# Designing a nanobody against a stress responsive alpha-beta barrel protein

The target is a stress responsive alpha-beta barrel domain-containing protein from Sphingomonadaceae.

Target sequence: MTTTPLQAAHTAVACWKLNEDNTEAHAAELSGAIEAQIDIPGVVAVEHGPRIAAVDWEGPDKDFDYAMIVRFADLQSVRAYPSHPLHQQLIGTIFYVGDGEVRWYWLDC

Starting nanobody, numbered sequentially along the chain: QVQLQESGGGLVQPGGSLRLSCAASGSIFSRLLYGWYRQDPGKGRELVALIIPDGTTRYAGSVKGRFTISRDNAKNTVYLEMSSLKPEDTAVYYCNALDYWPGARFPQFWGQGTQVTVSS

Folding the sequences together gives this model.
């Protein structure tokens, strides 16, 4: 019982809007930049995808088009994340393919 | 809190050049992502150029090769060098900053804008 389940202790969820006129090349660039987050020290999982359009009933927040989930091994990795070049380039890509309104949620799980 | 003040706009002939400046106040200048946006009356703001903290730049296709964004961390200032100006570049230009550091209370900051007019 010396191993930590998942080897993840913290999670970030980020949501943003996409430009309506993005090309396939823009979508591929965004996916690649998100997936590159796995190469940042202490990142243990990365998932991403578009908002589910079928969730259209009253209540759920629909004011975003795309999200990513990044899971971290420890709090030290969380603190180092914003300054890492791969994160900075992802943020630049999100701003290029979207409106620059990124919302972040940080979780102890 | 970051405050942004644009300057350098004005009237210029087609083919001319202008340099816009965006002076930023605040202790976190070096970590912010900066952009220039422009807006015609009655339309949404269009991204013109971005610069991230590591110096990487991105440009709208309509200005690529003609405009250059740069930053001077010693002066807390972001620049937009505009050349080969066309009448369609006429707009109000806004400086924008994003604090993407986790936990920032004000994720985006906007200047008041500076008018650029390219008269044919």
């Amino acid at each position: 019982m010396t191993t930590t389940p998942l080897q993840a202790a913290h999670t970030a969820v980020a949501c943003w809007k996409l430009n309506e006129d993005n090309t396939e090349a823009h979508a591929a660039e965004l996916s690649g930049a998100i997936e590159a987050q796995i190469d940042i020290p202490g990142v243990v999982a990365v998932e991403h995808g578009p908002r589910i359009a079928a969730v259209d009933w009253e209540g759920p927040d629909k004011d975003f088009d795309y999200a990513m989930i990044v899971r971290f091994a420890d709090l030290q990795s969380v603190r180092a994340y914003p300054s890492h070049p791969l994160h900075q380039q992802l943020i630049g890509t999100i701003f290029y393919v979207g409106d620059g309104e990124v919302r972040w949620y940080w979780l102890d799980c | 809190q970051v405050q942004l003040q644009e300057s350098g706009g004005g009237l210029v002939q087609p083919g001319g050049s202008l340099r816009l400046s965006c002076a930023a106040s605040g202790s976190i200048f070096s970590r912010l992502l900066y952009g220039w946006y422009r807006q015609d009356p009655g339309k949404g703001r269009e991204l013109v150029a971005l610069i991230i903290p590591d110096g990487t730049t991105r440009y709208a296709g309509s200005v690529k090769g003609r405009f250059t964004i740069s930053r001077d961390n010693a002066k807390n200032t972001v620049y937009l060098e505009m050349s080969s100006l066309k009448p369609e570049d006429t707009a109000v230009y806004y400086c924008n900053a994003l604090d993407y550091w986790p936990g920032a209370r004000f994720p985006q900051f906007w200047g008041q804008g500076t008018q650029v007019t390219v008269s044919s």

Every structure and change in binding described here comes from computer prediction, with nothing measured at the bench.

## CDR2 and CDR3 along the target's helices

Problem: What does I52L/Y100Q do to the binder's hold on target Q88?

Solution: The design ranks worse, and the model cannot place it reliably. Originally, I52 in CDR2 lies against target Q88 and Q89, while Y100 in CDR3 hydrogen-bonds to Q88 and touches I91. Leucine branches differently and glutamine lacks the ring, so either could loosen the fit.

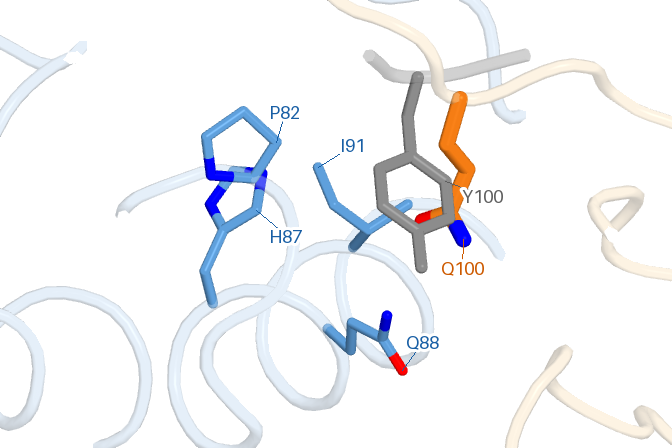
Y100Q near target P82, H87, Q88 and I91, with the old side chain in gray, the new one in orange and target residues in blue. These views use one predicted model apiece and draw its polar contacts as dashes; a bond that most other predictions lack is treated as absent in the text.

Problem: How does the binder fare with the added tryptophans of R58W/F106W?

Solution: The pair is predicted to be tolerated, leaving the working design unchanged. In CDR2, R58 forms a salt bridge with target E29 and rests on Y96. W58 hydrogen-bonds to E29 instead and covers G92, T93 and Y96. In CDR3, F106 has no lasting contact, whereas W106 reaches target I91, F95, V102 and W104. The extra contact brings no clear gain.

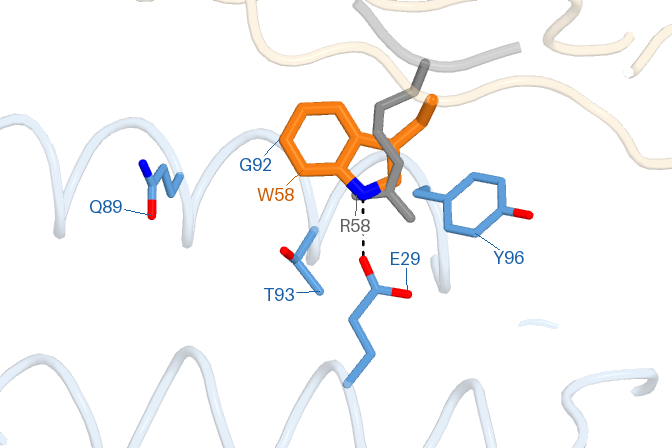
R58W beside target E29, Q89, G92, T93 and Y96.

Problem: What happens around target Y96 with L50M/R58L?

Solution: This design comes out behind in the prediction, with an uncertain binding position. L50 in CDR2 normally sits against target F95 and Y96. Methionine is more flexible, and leucine at 58 can offer target E29 neither a charge nor a hydrogen bond. Either change may be responsible.

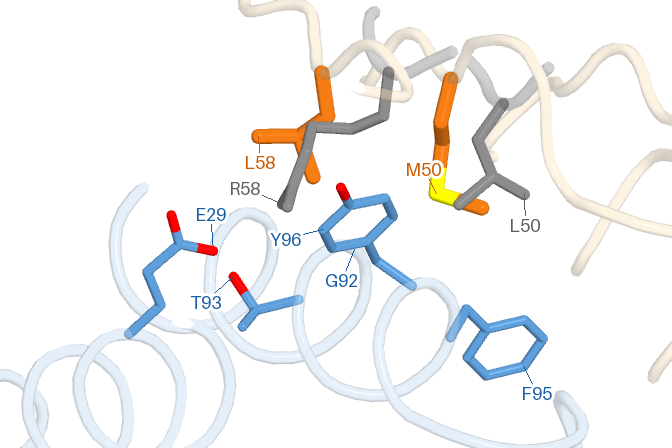
R58L and L50M with target E29, G92, T93, F95 and Y96.

Problem: Does Y59I, at the end of CDR2, make a difference?

Solution: It ranks about the same and is not carried forward. Y59 hydrogen-bonds to target Y96 through its backbone, while I59 makes no consistent contact. That bond appears dispensable.

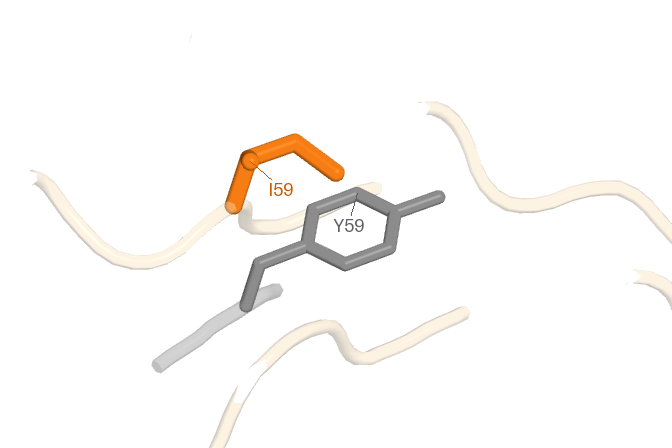
Y59I, with no target residue near enough to be drawn.

Problem: How does I52H/L98M affect the aliphatic side chains facing the target?

Solution: It is predicted to diminish binding, and no dependable pose emerges. Histidine puts a polar ring where I52 meets target Q88 and Q89. Methionine replaces the branched L98 of CDR3, which leans on target F95. Their effects cannot be separated.

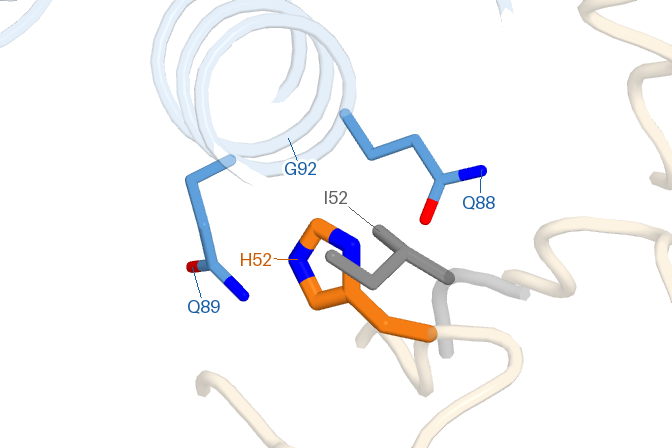
I52H next to target Q88, Q89 and G92.

Problem: What does R58W do by itself?

Solution: The ranking holds about level, so the starting sequence remains the working design. W58 again trades the salt bridge with target E29 for a hydrogen bond and spreads over G92, T93 and Y96. Binder Q108 loses its hydrogen bond to the backbone of target G100. The broader contact may offset these losses, and a positive charge at 58 seems unnecessary.

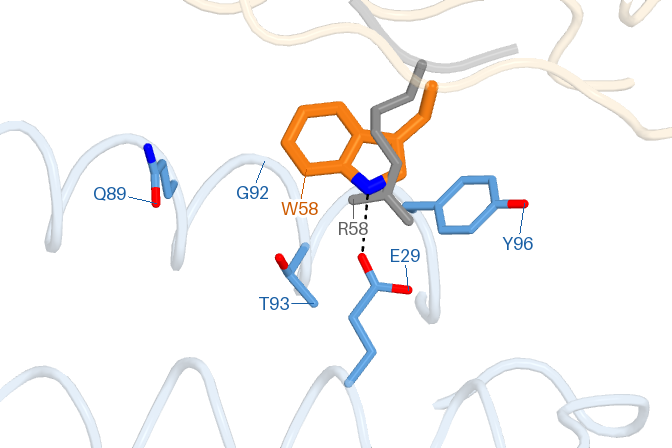
R58W with target E29, Q89, G92, T93 and Y96.

Problem: What if one neighbor of target Q88 shrinks and another grows, as in I52T/Y100W?

Solution: The design ranks far worse and has no trustworthy pose. Threonine keeps isoleucine's branching but offers less nonpolar surface to target Q88 and Q89. Tryptophan is bulkier than Y100 and lacks its hydroxyl, so it may not reproduce the hydrogen bond to Q88.

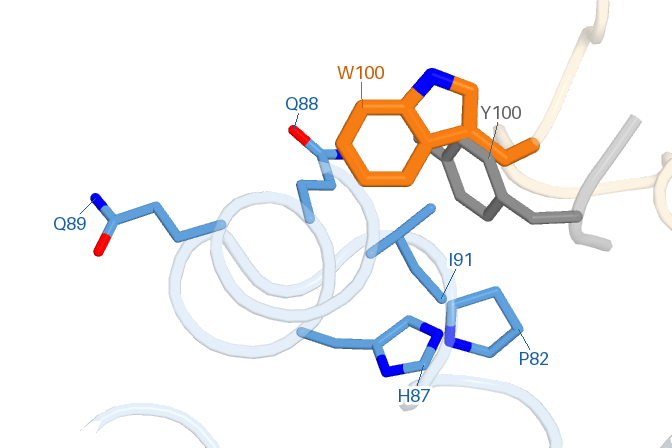
Y100W among target P82, H87, Q88, Q89 and I91.

Problem: How does P53L/W101H play out at the tips of CDR2 and CDR3?

Solution: The prediction puts it behind, without settling where it binds. Binder P53 touches target Q88, and W101 lies over target P82 and S83. Losing proline may relax CDR2, while histidine offers a smaller surface than tryptophan. Either could matter.

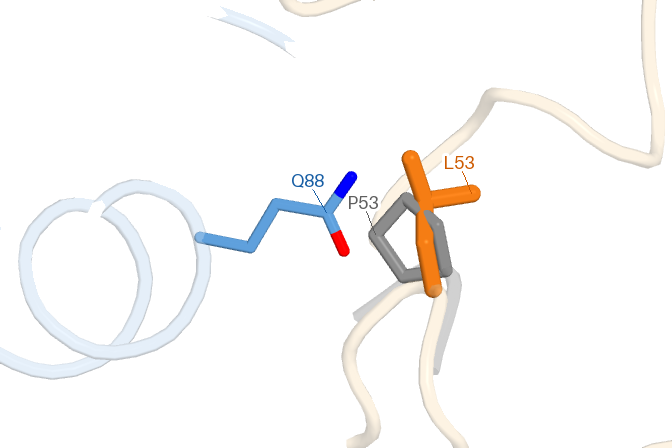
P53L beside target Q88.

Problem: What follows from the more conservative pair I52M/W101Y?

Solution: It ranks worse. M52 keeps contact with target Q89 but loses Q88, and Y101 only grazes target P82, giving up S83. Binder Y100 now reaches P82, and the backbone of binder G103 hydrogen-bonds to target W106, but these gains apparently fail to compensate.

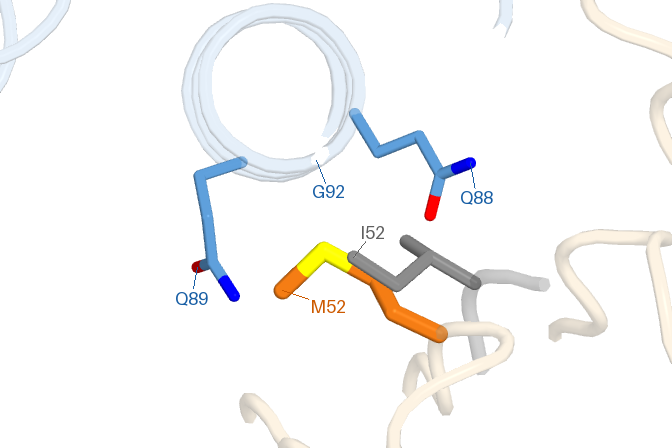
I52M near target Q88, Q89 and G92.

## The surface around target G92 and F95

Problem: What happens when R58W is combined with a CDR3 substitution in R58W/L98I?

Solution: The pair comes out far ahead in the prediction and becomes the working design. W58 makes its familiar contacts with target E29, G92, T93 and Y96, and I98 meets target F95 just as leucine did. Binder L33 loses F95, and Q108 loses its bond to the target G100 backbone.

Since R58W alone is neutral, L98I appears to make the difference, at least alongside W58. The contacts do not explain why. Isoleucine branches closer to the backbone, which might steady the base of CDR3.

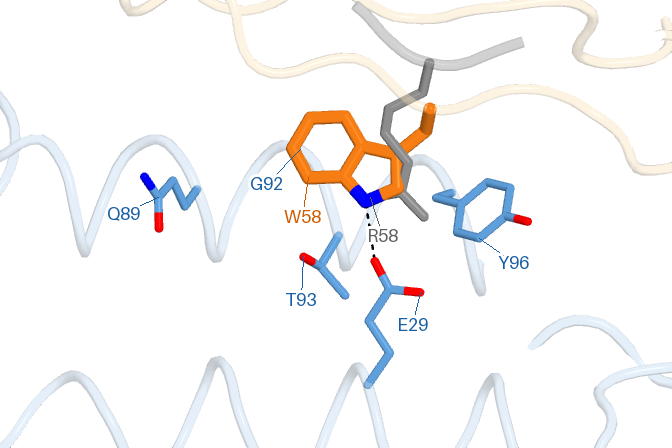
R58W against target E29, Q89, G92, T93 and Y96.

Problem: How does CDR3 respond to I98V/Y100R?

Solution: The pair is predicted to be severely damaging, and its placement is unreliable. Valine is a carbon shorter than I98 and may fall short of target F95. Arginine puts a flexible, charged chain where Y100 touches target P82 and Q88 and hydrogen-bonds to Q88. Neither is tested alone.

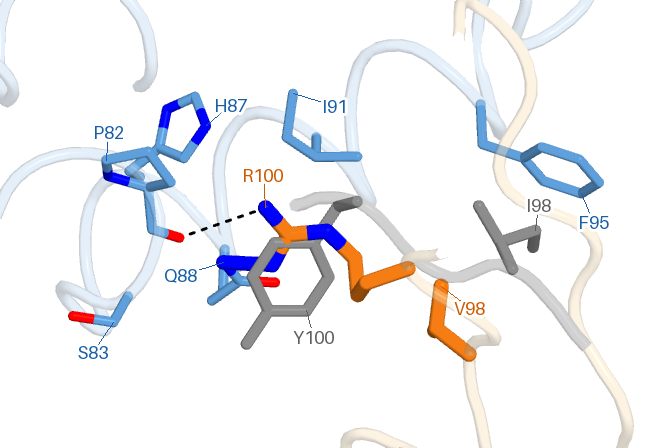
Y100R and I98V with target P82, S83, H87, Q88, I91 and F95.

Problem: What is the effect of shortening a CDR2 side chain with L50V?

Solution: The design ranks far worse, with no convincing pose. L50 nestles against target F95 and Y96. Valine is also hydrophobic, so the result suggests that this spot depends on leucine's reach and shape.

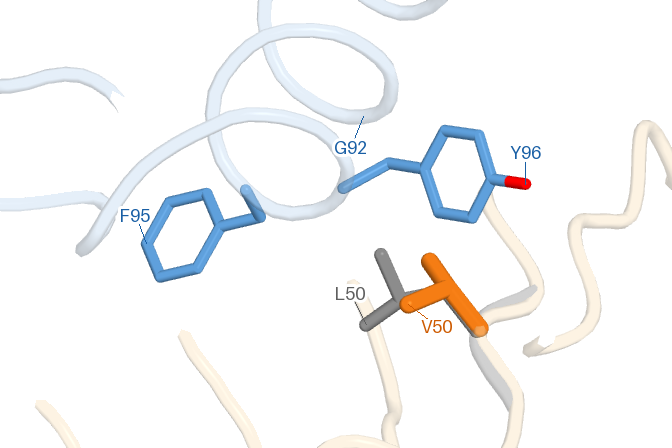
L50V laid onto the earlier design's pose, with target G92, F95 and Y96.

Problem: And a longer, charged side chain there, with L50K?

Solution: Predicted binding falls sharply, and the model again cannot position the binder. Lysine would bring a charge to the aromatic patch of target F95 and Y96, where shedding water is probably costly.

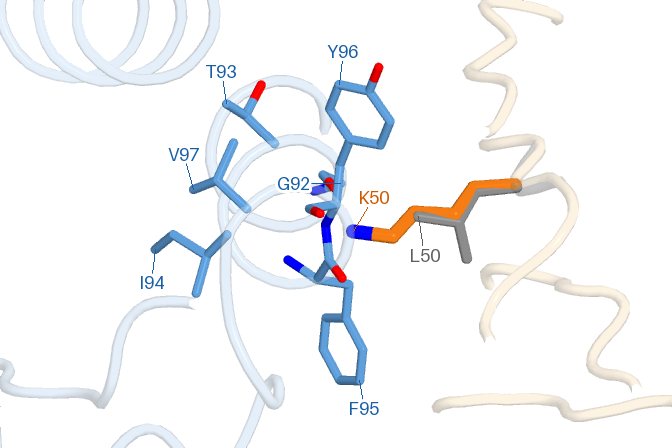
L50K laid onto the earlier design's pose, beside the target stretch from G92 to V97.

Problem: What does an aromatic ring in CDR1 do, through L33F?

Solution: L33F is predicted to boost binding and joins the working design. L33 touches only target I91, whereas F33 spans I91 and Q88, plausibly filling the space along the helix better. Its neighbors adjust. Binder L50 shifts from target F95 and Y96 to G92, and Y100 now rests against target H87 and hydrogen-bonds to it, no longer lying against Q88.

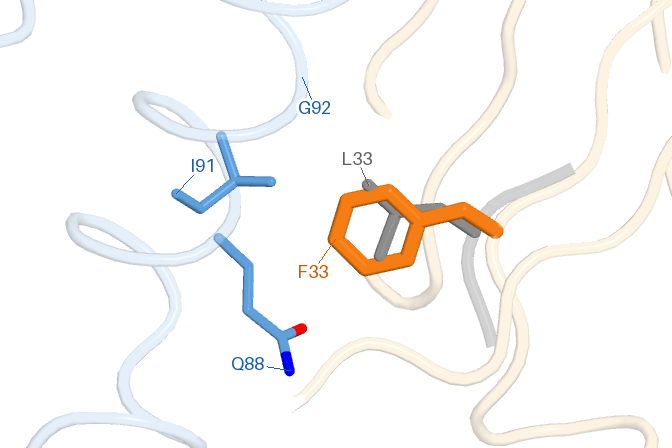
L33F next to target Q88, I91 and G92.

## The Q88 and Q89 patch and the flanking loops

Problem: What does the same ring do in CDR2, through I52F?

Solution: It falls far behind in the prediction. F52 keeps target Q88 but loses Q89. Binder F33 loses Q88, L50 loses G92, and D54 loses its hydrogen bond to Q89. New hydrogen bonds form from binder E46 to target Y96 and from the T57 backbone to Q89, suggesting a shifted binder. With the earlier substitutions at 52, this points to a site that suits isoleucine's particular shape.

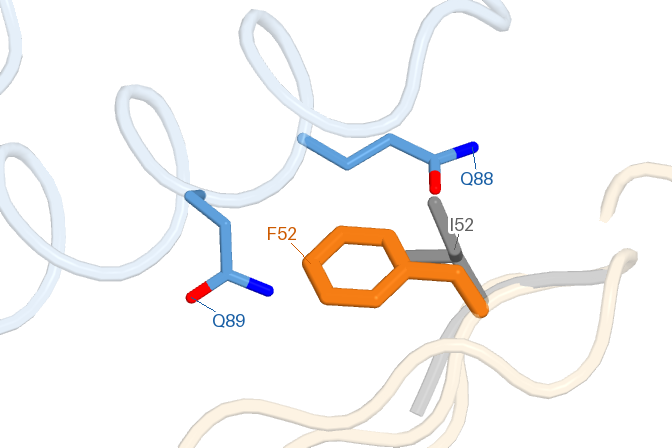
I52F with target Q88 and Q89, the old binder laid onto the new pose.

Problem: How does D54S affect the polar edge of CDR2?

Solution: The design ranks worse. D54 hydrogen-bonds to target Q89, while S54 makes no persistent contact. Binder T56 takes up a bond to Q89 and P102 reaches target W106, yet the longer, charged aspartate seems the better partner for the glutamine's amide.

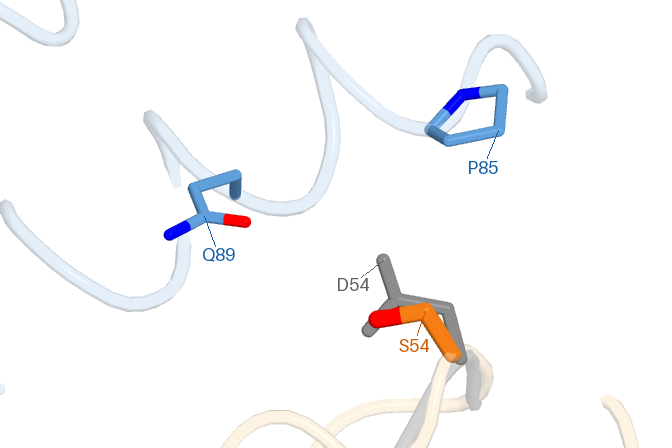
D54S near target P85 and Q89.

Problem: What comes of I98L/P102V, which restores one CDR3 residue and changes another?

Solution: This is predicted to be damaging. L98 still touches target F95, but V102 loses the contacts P102 makes with target P82 and W104. Proline may both shape the loop and fit against those rings. However, undoing L98I could account for the drop too.

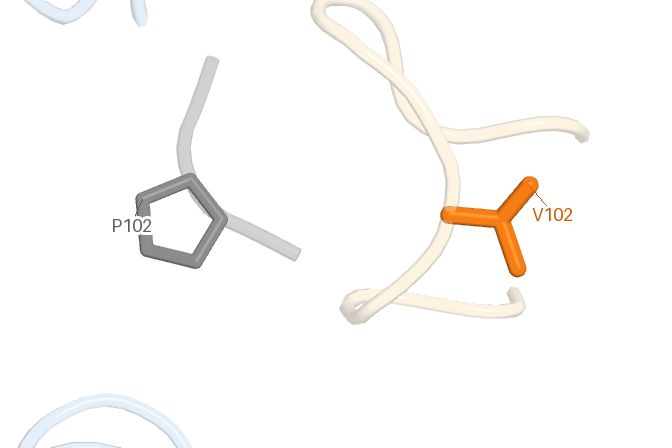
P102V with the old binder laid onto the new pose and no target residue close enough to be drawn.

Problem: How does the binder take F33M/L50D?

Solution: It ranks far worse, and its pose is unresolved. Methionine removes the ring that meets target Q88 and I91. Aspartate replaces L50, over target G92, with a short charged group that would likely be hard to bury. Both may contribute.

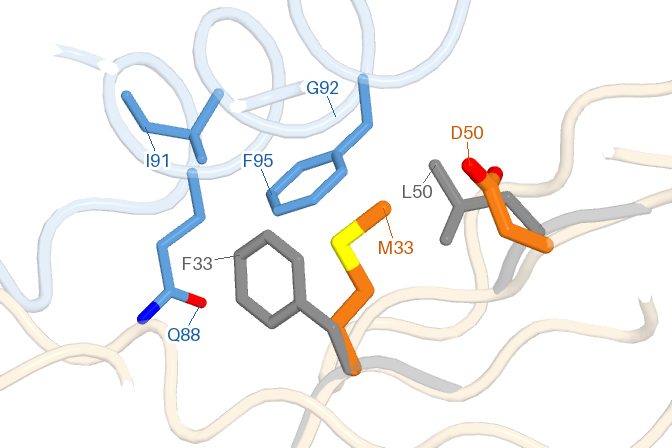
F33M and L50D laid onto the earlier design's pose, with target Q88, I91, G92 and F95.

Problem: What about an uncharged polar residue at 50 together with a CDR3 change, in L50Q/F106M?

Solution: The design comes out far behind in the prediction. Q50 keeps leucine's contact with target G92 and adds a hydrogen bond to its backbone. Binder F106 only brushes target G100 and V102, whereas M106 lies against F95, E101 and V102. F33 gains target G92 and F95, and Q108 regains its bond to the G100 backbone. These added contacts do not explain the loss, though it fits the poor showing of every other replacement for L50.

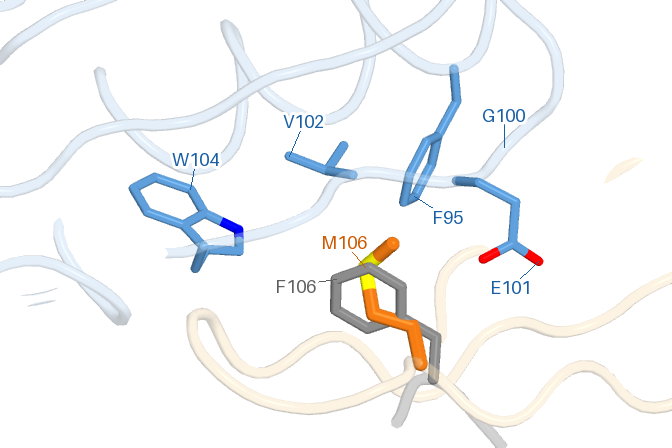
F106M among target F95, G100, E101, V102 and W104.

## The complex as a whole

The best design carries L33F/R58W/L98I. It ranks far better than the start, and its interface is predicted with confidence.

Final sequence: QVQLQESGGGLVQPGGSLRLSCAASGSIFSRLFYGWYRQDPGKGRELVALIIPDGTTWYAGSVKGRFTISRDNAKNTVYLEMSSLKPEDTAVYYCNAIDYWPGARFPQFWGQGTQVTVSS

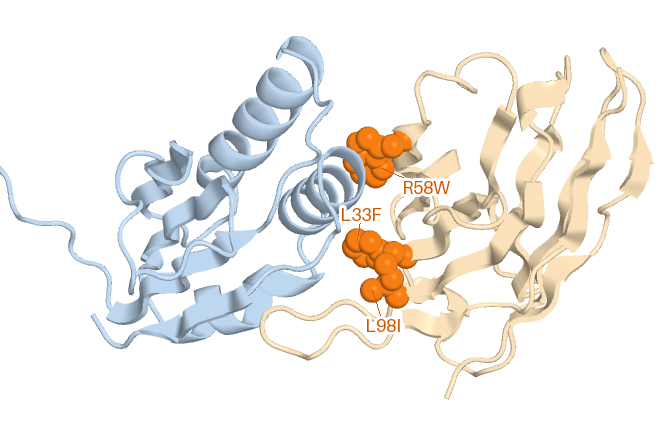
The final complex, with the target in pale blue, the binder in pale orange and the side chains that differ from the start as orange spheres.

## What this target wants from a binder

The predictions favor closely fitting, mostly nonpolar side chains along the target's helical face from H87 to Y96. They prefer phenylalanine at binder position 33, over target Q88 and I91, and isoleucine at 98, against target F95. That isoleucine is accompanied by W58, which covers target Q89, G92, T93 and Y96 and hydrogen-bonds to E29, but brings no gain alone.

In CDR2, the predictions favor keeping L50 over target G92, I52 against Q88 and Q89, and D54 as a hydrogen-bond partner for Q89. In CDR3, Y100 meets target H87 and I91, W101 meets P82, and P102 meets P82 and W104. These CDR3 residues look worth keeping, although each is only replaced alongside another substitution. Binder positions 59 and 106 seem more forgiving.

The changes to avoid are shorter, charged or polar residues at 50, a bulky ring at 52, and shortening D54 to serine. Extra contacts alone are a poor guide here, since several designs gain them and still rank no better.